User: The target is a Clp R domain-containing protein from Sphingomonadaceae.

Target sequence: MLNLDPAKTQAVADQTKQAFASLDGALVDTAHLTTAFLAAAQDSGLTAAESQRIILRIHESATKIIEGRSDMIRATALLTRCIEQSQHAVTAFGCPLGMDAPAQDDVQRHLTLVA

Starting minibinder: MRRAFNRVKNLAGKVISAARSNKPSKEVEELARERERIVKKAEGDDLEELAEGTYKLIKIIKELADILAS

Co-folded model of the target and the binder:
């Protein structure tokens, strides 16, 4: 049973949600970048060989993000298990099973504030 | 890409802090040093460097998660 600091546990949970959103945003941005580059290249006189190199580099970067996203899913599952084992429950990792004292306070405060 | 790198960088820092508090070890400190090296290498806005750095930071997060879960 881990003795997790409540504030740090909540910060990890919040940051994990933000990281997933940002990884997805990066993939959207690389798709937009590819589209914009190809449109500009058609008008620019770049050769197919030149544009090929740039497309490959964008794709390789997107692939790294996709591979990282897969590892993030696994890491999140492990971190969620740690939080559950510490008897703290939070919604942070996309798993609303446990929360620490701040997360319990957040749920209680959340219900009070909404009410 | 910069936003994703920054989010993952910050997450790694938070997970390092959790690991230091719960499972302090030489391995955790080595992972903290590796995070700093990755951040320093990716100070520019080169797409390839940022994507590689993000990937490596996530690997660190996964290793720290393994340590915390052990």

Advisor: All structures and binding effects discussed here are computed predictions, not measurements.

User: What do the binder changes L11→M + K62→R do?

Advisor: In the starting design, helix 1's L11 rests against target Q15 and M72, and helix 3's K62 against target D71 and R74. Predicted affinity stays about level, so the start remains the incumbent. M11 adds target T16, and R62 forms a salt bridge with D71 but still puts positive charge beside R74.

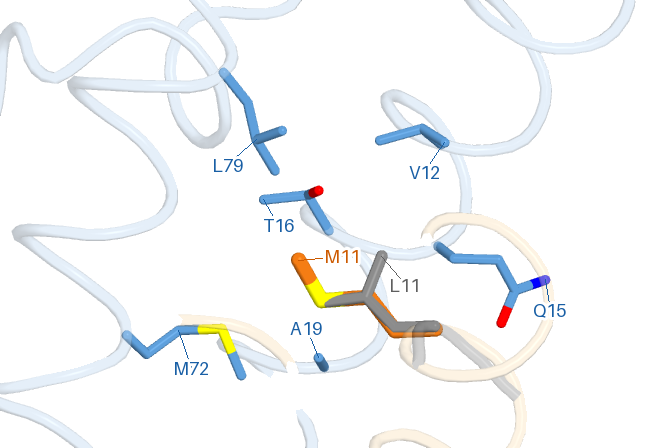
Binder L11→M near target Q15, T16 and M72, with the old side chain gray, the new one orange and target residues blue. Here and below, any dashes link polar atoms that lie close in one sampled model; the text follows the consensus of the predictions, so the two can differ.

User: What about L11→E + I61→W?

Advisor: L11 touches target Q15 and M72, while I61 in helix 3 grazes target M72 and A75. This mutant is predicted to bind far worse, and cannot be placed reliably. Burying a charge or crowding in a tryptophan could each be responsible.

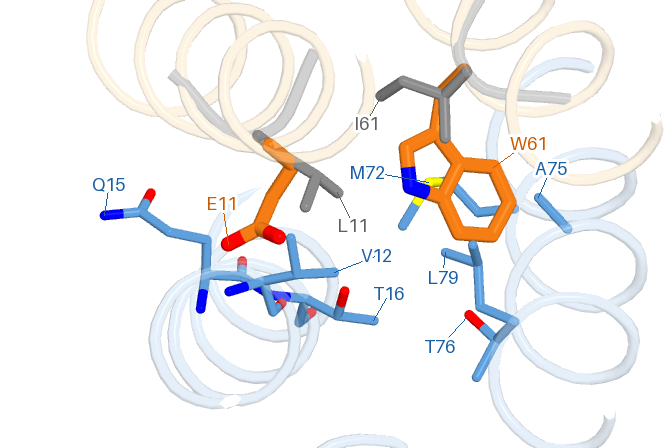
Binder L11→E + I61→W laid onto the earlier pose, near target Q15, M72 and A75.

User: And R3→S?

Advisor: R3 in helix 1 only brushes target S22. Predicted binding is essentially unchanged. Serine's contact is equally faint, suggesting that this position contributes little.

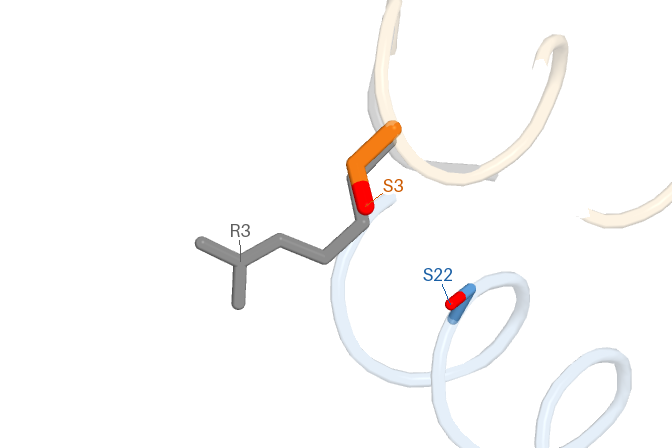
Binder R3→S beside target S22.

User: How does N22→K + L47→E fare?

Advisor: N22 in helix 1 touches target L2 and hydrogen-bonds to the backbone of target N3; L47 in helix 3 sits against target I58 and S61. Predicted affinity falls sharply, and no dependable pose emerges. A lost hydrogen bond or a charge beside nonpolar I58 might explain it.

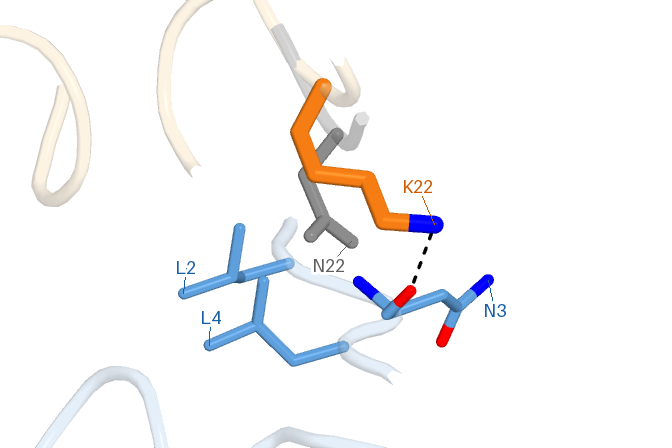
Binder N22→K near target L2, N3 and L4.

User: What happens with K23→H + D66→P?

Advisor: Loop residue K23 leans on target L2, and D66 in helix 3 skims target L78. The mutant is inferior by the score, with an uncertain pose. Proline may disrupt the helix, though its effect is not isolated.

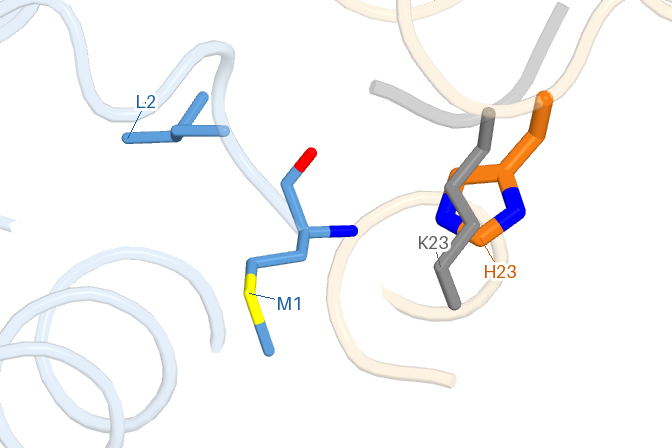
Binder K23→H near target M1 and L2.

User: And R7→S?

Advisor: R7 in helix 1 lies against target Q18 and S22. The predicted gain is large, and this mutant becomes the incumbent. S7 hydrogen-bonds to S22, touches target Q18 and A19, and makes a backbone hydrogen bond with target Q15, which binder N10 now also reaches. The smaller side chain probably lets the helices sit closer.

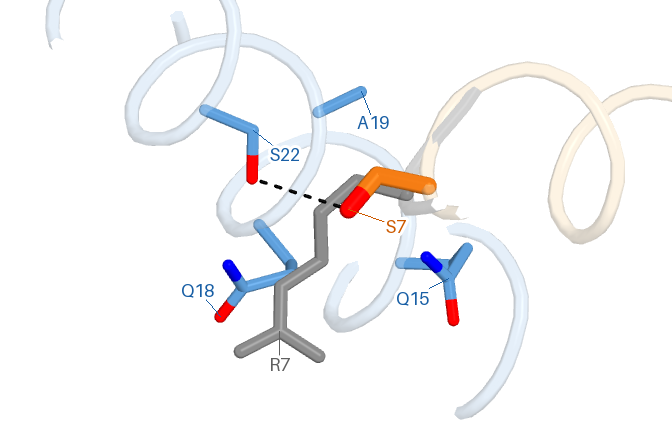
Binder R7→S among target Q15, Q18, A19 and S22.

User: What does A18→I + K62→L do?

Advisor: A18 in helix 1 has no consistent partner, while K62 meets target D71 and the similarly charged R74. Predicted affinity rises, so both changes join S7 in the incumbent. I18 reaches target K8 and V12, and L62 contacts target D71, R74 and A75. Binder L11 and V15 also gain V12, and binder S17 hydrogen-bonds to K8. Filling a gap and removing repulsion may both help.

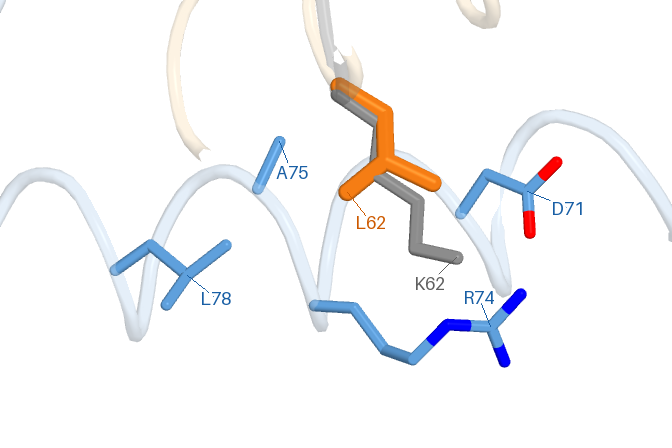
Binder K62→L near target D71, R74, A75 and L78.

User: How about R3→K?

Advisor: R3 makes only glancing contact with target Q18 and S22. Predicted affinity holds steady, and the incumbent stays. Lysine just grazes S22, consistent with a peripheral position.

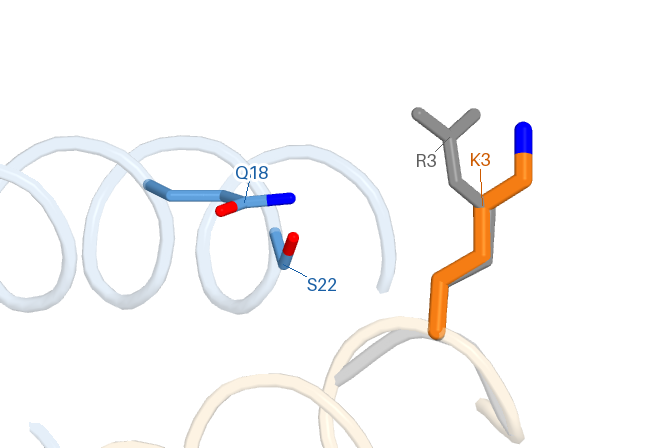
Binder R3→K near target Q18 and S22.

User: And L47→I?

Advisor: In the incumbent, L47 rests on target S61. The two are about equal by the score, so leucine stays. Isoleucine keeps that contact, probably because its size and chemistry are similar, although binder V15 loses target L79.

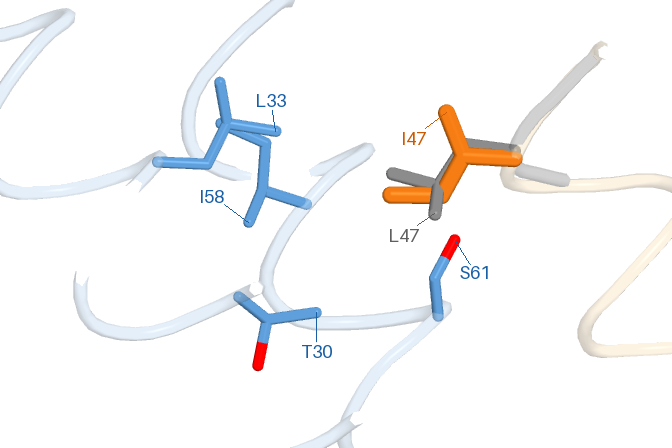
Binder L47→I near target T30, L33, I58 and S61.

User: What follows from K23→T?

Advisor: K23 touches target L2 from the loop. There is no clear predicted gain or loss, and the change is not kept. Threonine scarcely reaches L2, so that contact appears dispensable.

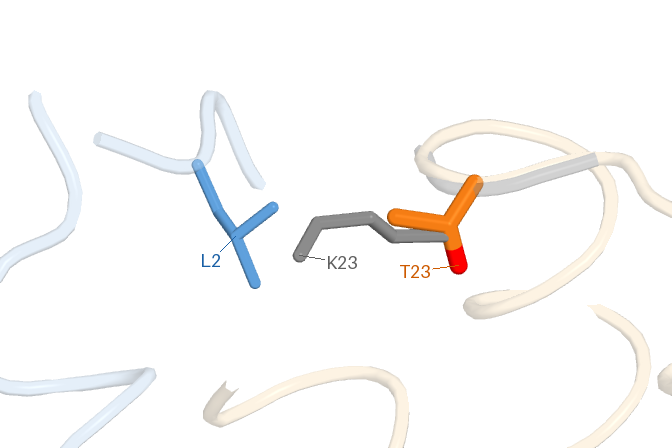
Binder K23→T beside target L2.

User: What about I18→D?

Advisor: I18 nestles against target K8 and V12. The mutant is predicted to bind worse. Aspartate hardly reaches either and forms no salt bridge with K8, suggesting that nonpolar bulk matters more here than opposite charge.

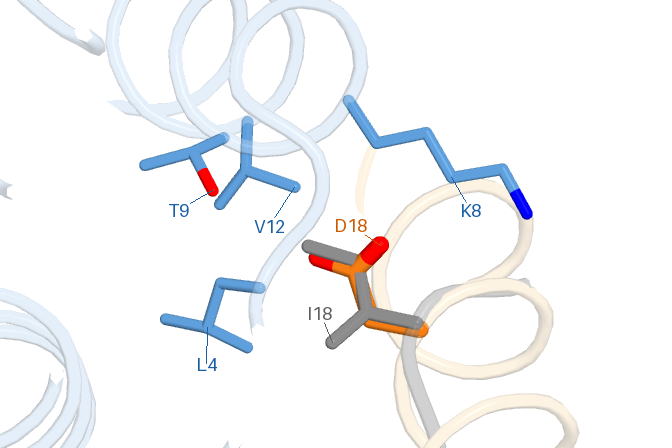
Binder I18→D near target L4, K8, T9 and V12.

User: And M1→V + T54→F?

Advisor: The binder's terminal M1 touches target A26 and I65, and T54 in helix 3 also meets I65. The predicted loss is large, with no trustworthy pose. Phenylalanine may be too bulky, or valine too short to replace methionine.

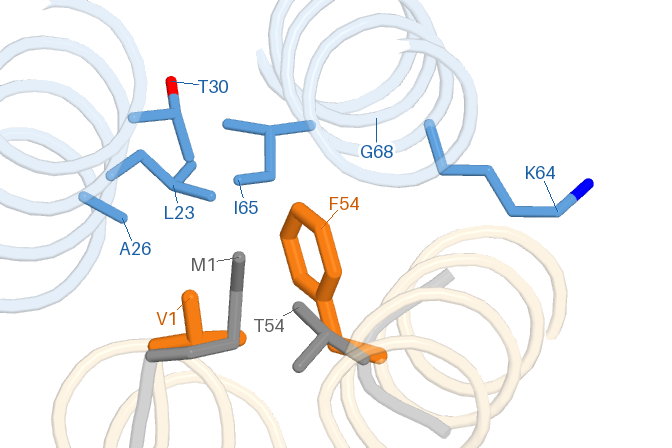
Binder M1→V + T54→F near target L23, A26 and I65.

User: How does K23→I + K59→M compare?

Advisor: K23 contacts target L2, and K59 in helix 3 forms a salt bridge with target D71. Predicted binding is much the same, leaving the incumbent in place. Both new residues touch the same partners, but the salt bridge is gone, so it may not be essential.

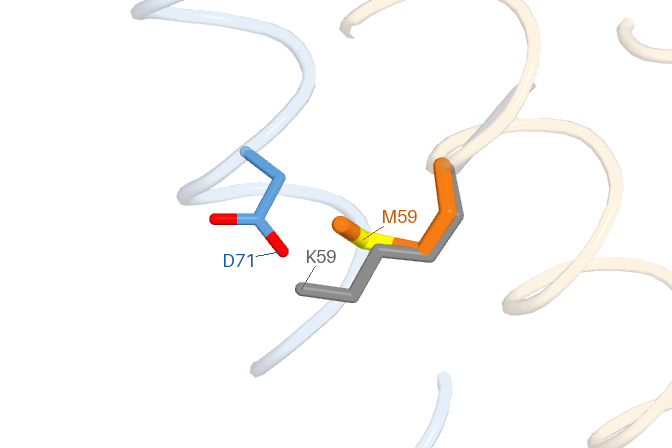
Binder K59→M beside target D71.

User: What about R3→K + E52→D?

Advisor: R3 skims target Q18 and S22, while E52 in helix 3 pairs with target K64. The mutant roughly ties by the score and is not carried forward. K3 remains peripheral and D52 preserves the salt bridge, which likely explains the tolerance.

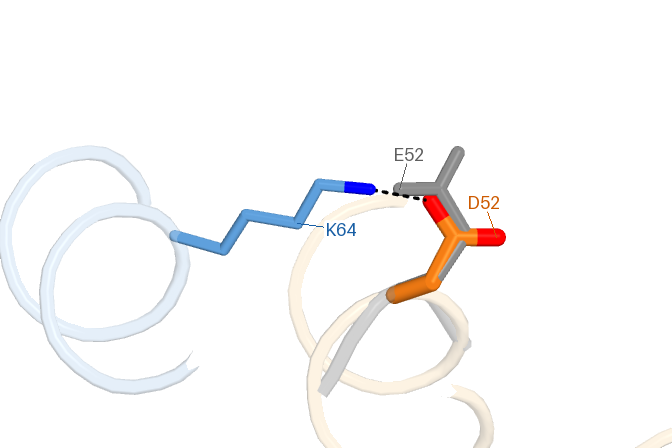
Binder E52→D beside target K64.

User: And R3→E + T54→L?

Advisor: R3 brushes target Q18 and S22, and T54 sits against target I65. Predicted affinity falls. E3 stays marginal, but L54 contacts target L23 instead of I65, while binder A4 loses L23 and binder A51 loses I65. Since position 3 tolerates other changes, crowding by leucine seems the likelier cause, although glutamate's charge could contribute.

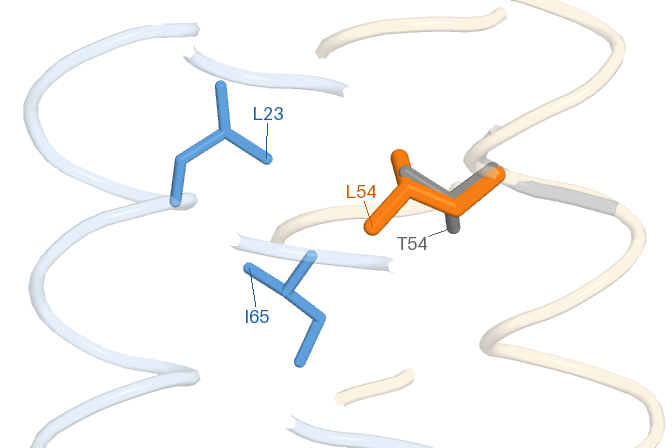
Binder T54→L near target L23 and I65.

User: What does L47→K do?

Advisor: L47 lies against target S61. The result is a predicted loss. Lysine only grazes target L33 and S61, while binder M1 loses target A26 and binder A69 loses target L78. A charged side chain probably suits this largely nonpolar patch poorly.

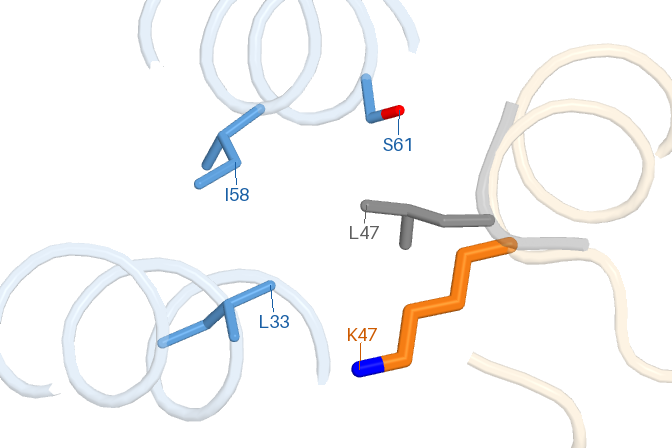
Binder L47→K near target L33, I58 and S61.

User: Which design is best overall?

Advisor: The incumbent carrying R7→S + A18→I + K62→L, which is predicted to bind far better than the start and has a confidently modelled interface.

Final sequence: MRRAFNSVKNLAGKVISIARSNKPSKEVEELARERERIVKKAEGDDLEELAEGTYKLIKIILELADILAS

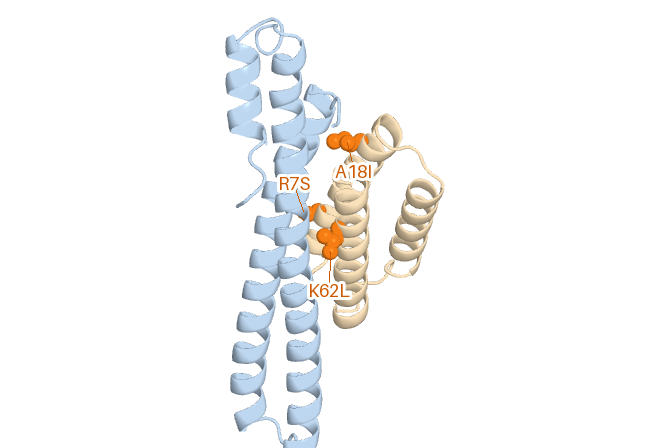
The final complex, with the target pale blue, the binder pale orange and the side chains from R7→S + A18→I + K62→L as orange spheres.

User: What does this target want from a binder?

Advisor: The predictions favor two closely fitting helices. On binder helix 1, they favor a small hydrogen-bonding residue at 7, facing target A19 and S22, and nonpolar side chains at 11 and 18 around target V12. On helix 3, they favor leucine or isoleucine at 47 and, less certainly because the changes are paired, a compact residue at 54 and an uncharged one at 62 beside target R74. Binder A4, A51, Y55, I58 and A65 also line the modelled interface, but are never varied.

Binder positions 3 and 23 appear permissive, and 52 and 59 accept aspartate and methionine respectively. The predictions argue against arginine at 7, aspartate at 18 and charge at 47. Paired changes also caution against charge at 11, bulk at 54 or 61, and proline within helix 3.